Student: The target is an FBD domain-containing protein from Mikania micrantha, and the site combines a helical surface with a neighbouring strand and loops. Its sequence is: MRYNPNEAISQTAKKLFDVQDYSYVKLDHLNELEITNFSNMKPVMNFLKLLLSKSSMLKKVRVVINGVMLHELPASLDHLKHLHLEICLMEQDEISSALCMIRSSPVLKKIVFKMYNKKLPVRRTPNNFLDLENYSDLKLDHLETLEIEMFSKSPLVMDFVKLVMAKAPVLKKVRIQLRGGVSVDEELKMLRSLVLLPFRRASPYAKLVVERYN

The starting design is a 65-residue minibinder: MSKKERIKALKEFFIELYLNGKISEDFMKKKLKALEKIEKSDAEKFTQVIDFLDGGKALISLEED

Backbone model:
């Protein structure tokens, strides 16, 4: 079931609460979870945590991260192989929350970031928010694919891509789909950062695939 | 952004990688040839694949040093 981001999150959450009234069918079949327009509202966060803690069979999760600070999950997502996250370009808390979900998911095979803009930019500080040493214990032992959709240059997303490339020993593909309107100059700056400038890679054989939308 | 402008920029990028010792001459020539085929085609979209196996060992070695 697919909803408009701004309208769908309330309907999705309400339907799942209503499913407790009609109990067995939807919980028994919940292999995929999609939450759009996920705001920093406690009831929505508590509902997400409850769903994740009770959904041991989840294989795919798609979540829009919007101003959310997620420090830990109550349970490991031991079957989660595919994680789709829609993420704001300028929000360190949202990338940190994404990393919390990734850290809880030991068998991840594929990560997709879809980038979007939702608010006025705040200049990213050089910082401890995505300090790579805070993620030195991150293990992506099964990760084969990282995809960034609707890419627009963001220091935080570039740091994340490099972190994944440094921590995923069986990584086969990094796919970057450029947002419409990304200039050739921006494309070249991204390519130079990932290809020309040196950084540590756990899988020397990964392919970098760069596409343009439209 | 025109297909032609993007192809011109990517050709210059691969030449830059070769001149900086990041890729072999053979890898550069393969990429330039592939870009020329795409330029002559009617295809409006194309995917750029960078295979770290050919030139990426040099880039990764610079990172590890």
């Amino acid at each position: 079931m697919r909803y408009n981001p701004n309208e769908a999150i309330s309907q999705t959450a309400k339907k799942l609460f209503d499913v407790q009234d009609y109990s067995y069918v939807k919980l028994d079949h919940l292999n995929e979870l999609e939450i759009t327009n996920f705001s920093n509202m406690k009831p929505v966060m508590n509902f997400l945590k409850l769903l994740l803690s009770k959904s041991s069979m989840l294989k795919k999760v798609r979540v829009v991260i919007n101003g959310v600070m997620l420090h830990e999950l109550p349970a490991s997502l031991d079957h989660l192989k595919h994680l789709h996250l829609e993420i704001c370009l300028m929000e360190q808390d949202e990338i940190s929350s994404a990393l919390c979900m990734i850290r809880s998911s030991p068998v991840l095979k594929k990560i997709v970031f879809k980038m979007y803009n939702k608010k006025l930019p705040v200049r990213r500080t050089p910082n401890n928010f995505l300090d790579l040493e805070n993620y030195s214990d991150l293990k992506l032992d099964h990760l084969e694919t990282l995809e960034i959709e609707m890419f627009s240059k963001s220091p935080l997303v570039m740091d994340f891509v490099k972190l994944v490339m440094a921590k995923a020993p069986v990584l086969k593909k990094v796919r970057i789909q450029l947002r419409g309107g990304v200039s050739v100059d921006e494309e070249l700056k991204m390519l130079r950062s990932l290809v020309l400038l040196p950084f540590r890679r756990a899988s020397p054989y990964a392919k970098l695939v760069v596409e343009r939308y439209n | 952004m025109s297909k032609k402008e993007r192809i011109k920029a990517l050709k210059e990028f691969f030449i830059e990688l070769y001149l900086n010792g990041k890729i072999s001459e053979d890898f550069m020539k393969k990429k330039l040839k592939a870009l020329e085929k795409i330029e002559k085609s009617d295809a409006e979209k194309f995917t750029q694949v960078i295979d770290f196996l050919d030139g990426g060992k040099a880039l990764i070695s610079l990172e590890e040093d």

How do they meet?

Tutor: The binder's first helix lies against the target's helical stretch from V184 to L196, while its first strand pairs with the target backbone at L208 and V210. Every structure and binding outcome here is a computed prediction rather than a measurement.

Student: Let's compare each mutant with the best design so far, the parent. Would you expect L62E to help the binder engage the target?

Tutor: No, predicted engagement seems unaffected. Position 62 is on the binder's second strand, where neither leucine nor glutamate keeps in contact with the target. The parent stays.

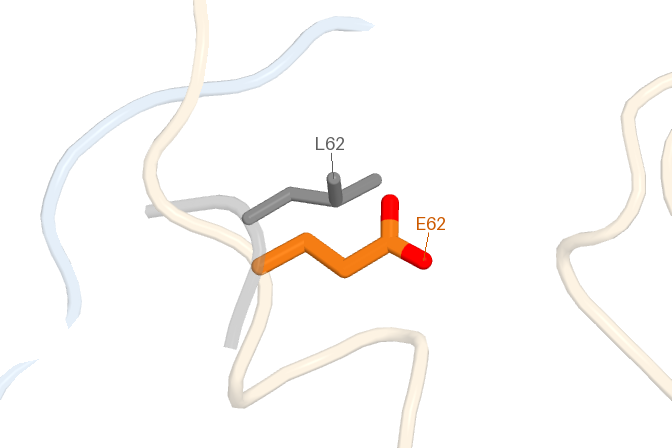
L62E, with the old side chain gray and the new one orange; target residues, blue in close-ups, are too distant to appear here. Each close-up shows one of several predicted models, with close polar atoms joined by dashes; the discussion ignores those that don't recur across predictions.

Student: Should E63Q go into the affinity-maturation round?

Tutor: It's optional; modelled binding is about the same, so it is left out. This second-strand position loses its charge, but neither side chain steadily touches the target. A few contacts shift elsewhere with no net benefit.

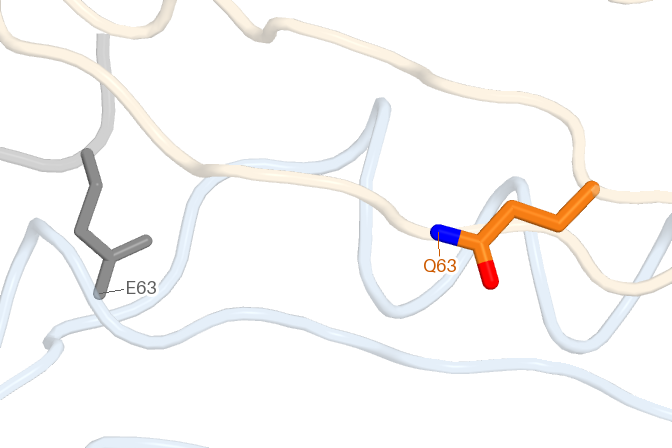
E63Q, with no target residue near enough to draw.

Student: Would I60V help or hurt the interaction?

Tutor: Neither, really, in the prediction. Both isoleucine and the smaller valine lack lasting target contacts from this second-strand position. Binder V49 and F52 lose some packing, apparently at little cost, and the parent stands.

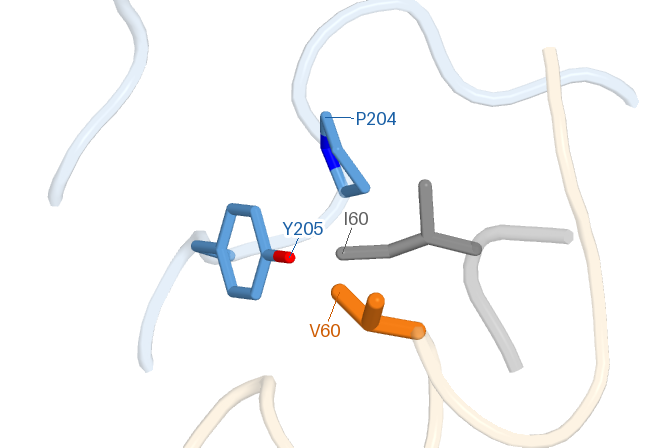
I60V, shown with target P204 and Y205.

Student: Imagine a mutant differing from the parent only by K22L and E63Y. How would its affinity compare?

Tutor: Predicted affinity is lower, so both are dropped. In the parent, loop residue K22 rests against target L196, while E63 has no steady partner. The mutant cannot be placed reliably on the target, so its contacts are unknown and neither mutation can take the blame alone.

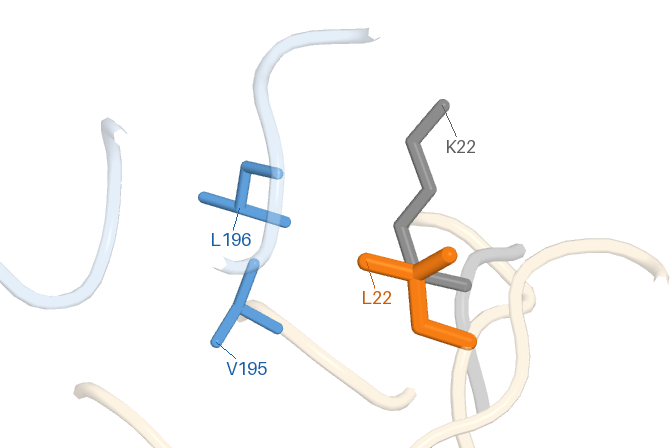
K22L, shown with target V195 and L196.

Student: Relative to the parent, is the mutant with R6E and L59A a tighter or looser binder?

Tutor: Looser, by prediction, and it is set aside. R6, on the binder's first helix, forms a salt bridge with target E187 and lies against R212 despite their shared positive charge. Second-strand L59 has no steady target contact. Glutamate at position 6 might repel E187, but the mutant's pose is uncertain and the mutations aren't separated.

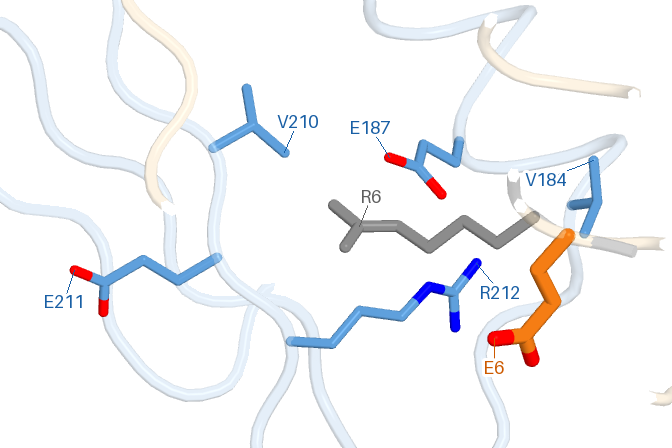
R6E, shown with target V184, E187 and R212.

Student: Would you expect E63F to help engagement?

Tutor: Yes, it is predicted to help, and this mutant becomes the parent. Like glutamate, phenylalanine makes no lasting target contact here. Elsewhere, binder E16 gains packing against target R192 and binder F52 against V195, while other contacts disappear. These shifts don't clearly explain the gain.

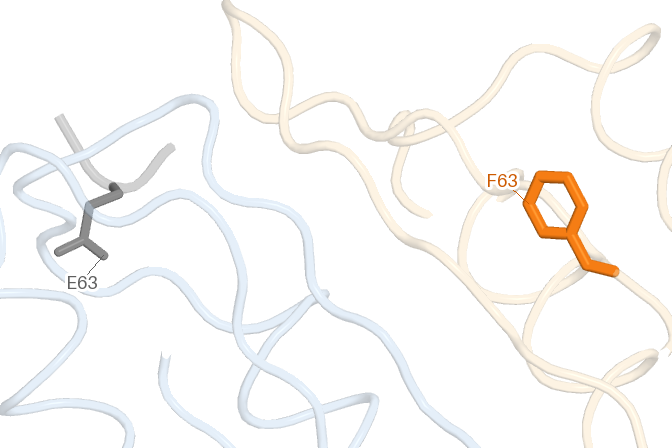
E63F, with no target residue close enough to show.

Student: Should E16D go into the maturation round?

Tutor: No; it seems to undermine predicted binding, so E16 stays. From the first helix, this glutamate makes a salt bridge with target R192 and touches both R192 and L196. Aspartate keeps the charge but is one carbon shorter. Reach might matter in this parent, though the mutant has no dependable pose to support that idea.

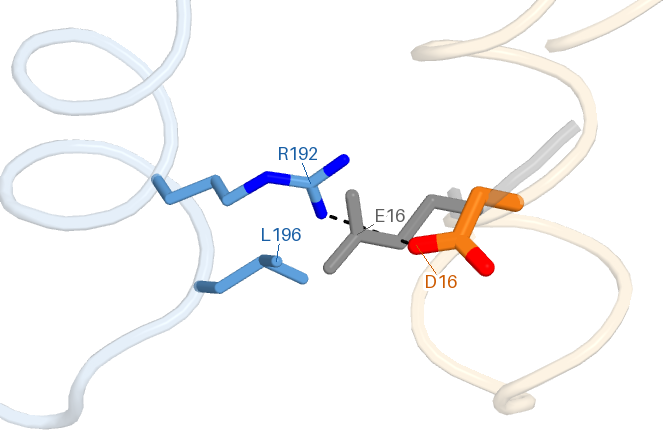
E16D, shown with target R192 and L196.

Student: Would R6H help or hurt?

Tutor: It is expected to hurt, and R6 is retained. Histidine sits against target V184 and R212, but offers E187 a hydrogen bond in place of arginine's salt bridge. Binder M1 and A9 also lose packing. A short, mostly neutral side chain is probably a poorer partner for E187 than a long, positive one.

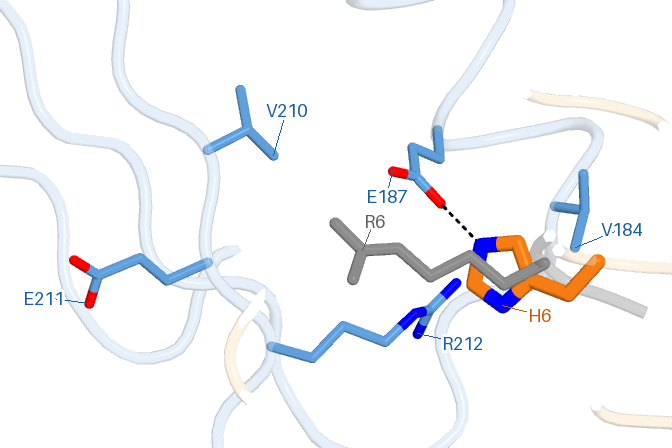
R6H, shown with target V184, E187 and R212.

Student: Imagine changing only D51T. How would affinity compare with the parent's?

Tutor: Computed affinity is much higher, making this the new parent. Position 51 is on the binder's first strand. Aspartate touches target K207 in the outgoing parent, without the salt bridge it has in the starting design. Threonine keeps that contact, and neighbouring F52 gains a backbone hydrogen bond with target A206. Branched threonine suits strands far better than aspartate, so it plausibly helps extend the pairing.

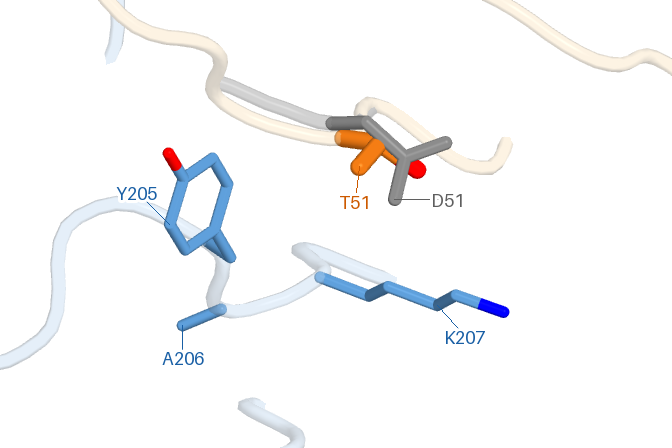
D51T, shown with target Y205, A206 and K207.

Student: Is the mutant with R6E and L17F tighter or looser than that parent?

Tutor: Far looser, the prediction says, and neither mutation is kept. R6E reverses the charge facing target E187, while L17F enlarges a first-helix side chain that meets target L196. Either could contribute, but no trustworthy pose emerges to show what replaces those contacts.

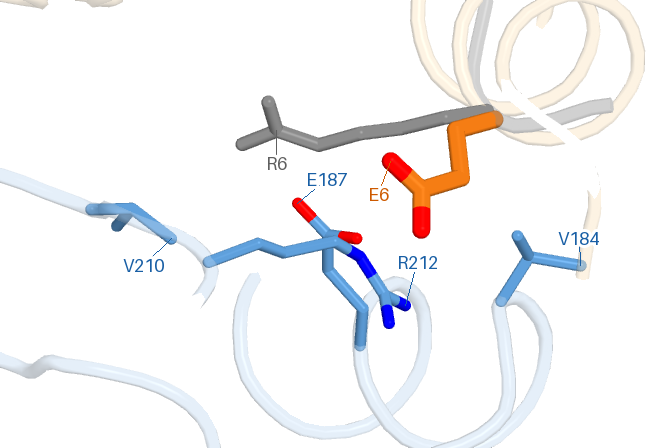
R6E, shown with target V184, E187, V210 and R212.

Student: Would you expect F52W to help the binder engage?

Tutor: No, it should greatly hinder modelled engagement, so F52 stays. This first-strand phenylalanine nestles among target M165, V195 and R201. Tryptophan also reaches A206 and L208 and hydrogen-bonds to the L194 backbone, but the backbone bond to A206 disappears, as does binder T51's contact with K207. The larger ring may pull the strand out of alignment.

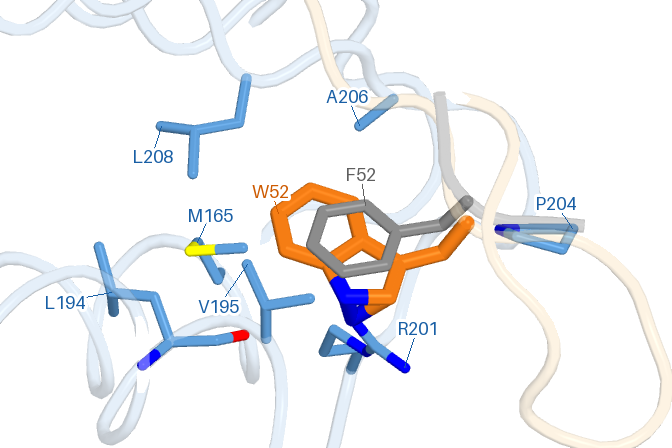
F52W, shown with target M165, L194, V195, R201, A206 and L208.

Student: Should S2M and Q48L go into the maturation round together?

Tutor: Yes; the pair seems to boost predicted binding, and both join the parent. Loop position 2 has no steady target contact before or after. On the first strand, L48 keeps glutamine's backbone bond with target V210 and adds packing against L191. Binder E5 and F52 also gain contacts. The leucines meeting is an appealing explanation, but neither mutation is tested alone.

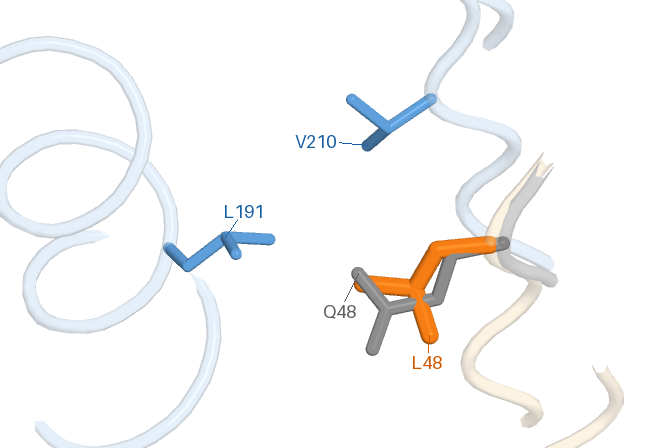
Q48L, shown with target L191 and V210.

Student: Would E16D help or hurt in this parent?

Tutor: Neither, really, as modelled, and E16 remains. Both acids form the salt bridge with target R192, so the shorter side chain can reach, and its earlier cost seems to depend on the surrounding design. Binder E12 also pairs with R192 in this parent, which may cushion the change.

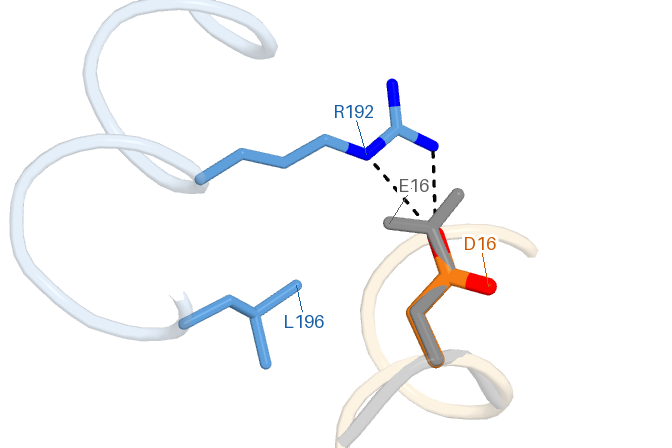
E16D, shown beside target R192 and L196.

Student: Imagine E5K as the only difference. How would affinity compare?

Tutor: Predicted affinity is roughly unchanged, so the parent stays. Either side chain leans on target V184 from the first helix, suggesting that this contact needs no particular charge. Binder A9 gains contact with L188, while the E12 bridge to R192 is lost without evident penalty.

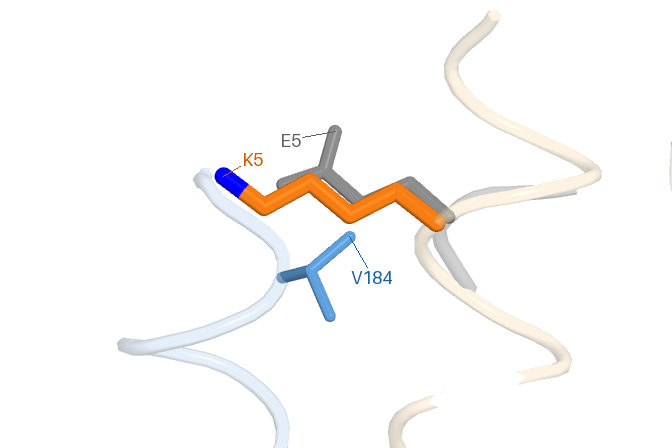
E5K, shown with target V184.

Student: Is the L17Y mutant tighter or looser than the parent?

Tutor: Much looser, by prediction, so L17 is kept. Leucine touches target L196; tyrosine touches V195 as well, but binder F13 and K22 lose their contacts with L196, and E12 loses its salt bridge. Although other contacts form, the bulkier, more polar ring may disturb the fit around this hydrophobic patch.

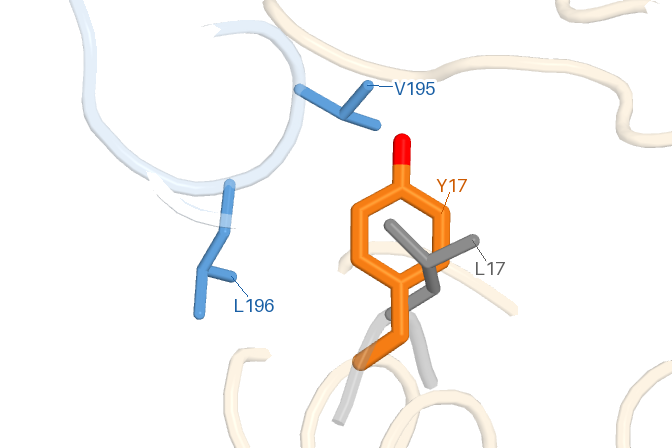
L17Y, shown with target V195 and L196.

Student: Would you expect I50W to help engagement?

Tutor: No, it is predicted to hinder it severely, and I50 stays. This first-strand isoleucine meets target V195 and pairs with the L208 backbone. Tryptophan preserves both and adds packing against L191 and L208, yet binder T51 loses its packing with K207, F52 with A206, and E12 its salt bridge. The extra bulk probably unsettles the adjoining strand.

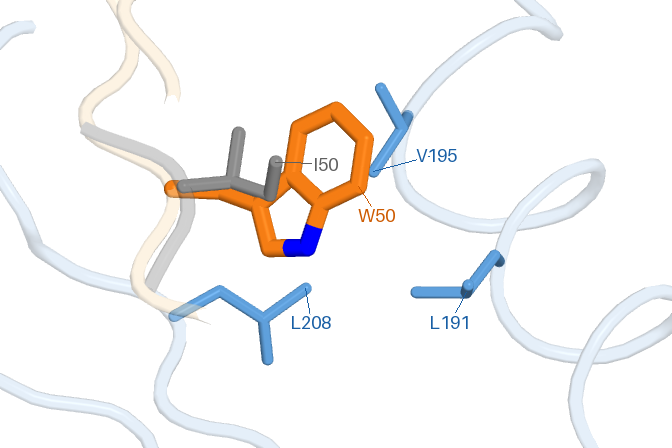
I50W, shown with target L191, V195 and L208.

Student: Which design is best overall?

Tutor: The one carrying S2M, Q48L, D51T and E63F. It is predicted to bind far better than the start, with a confidently modelled interface. Its sequence is: MMKKERIKALKEFFIELYLNGKISEDFMKKKLKALEKIEKSDAEKFTLVITFLDGGKALISLFED

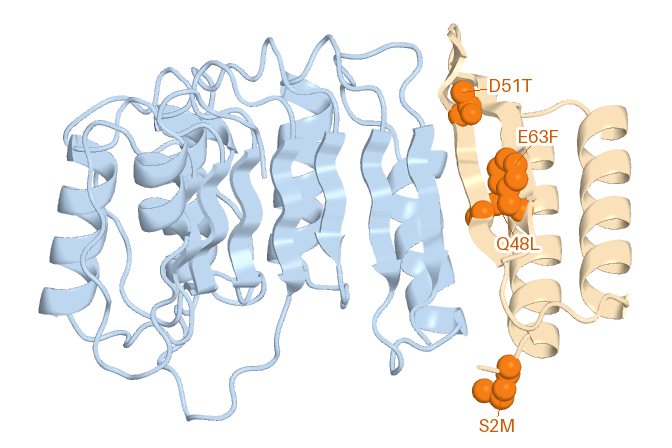
The final complex, with the target pale blue, the binder pale orange and side chains that differ from the start as orange spheres.

Student: What does this target want from a binder?

Tutor: The predictions favor a strand paired with target A206, L208 and V210, carrying strand-friendly threonine at binder position 51 and hydrophobic I50 and F52. Leucine at 48 looks suitable, though its benefit is seen only alongside S2M. Away from the interface, F63 is favored for unclear reasons.

On the binder's helix, they favor arginine at 6 facing target E187, and an acid at 16 facing R192, with glutamate the safer choice. Leucine at 17 and the unmutated F13 cover the hydrophobic surface around target L196. They argue against histidine, and probably glutamate, at 6, tyrosine at 17, and tryptophan at 50 or 52. At those last three positions, larger rings touch more of the target yet sharply weaken predicted binding.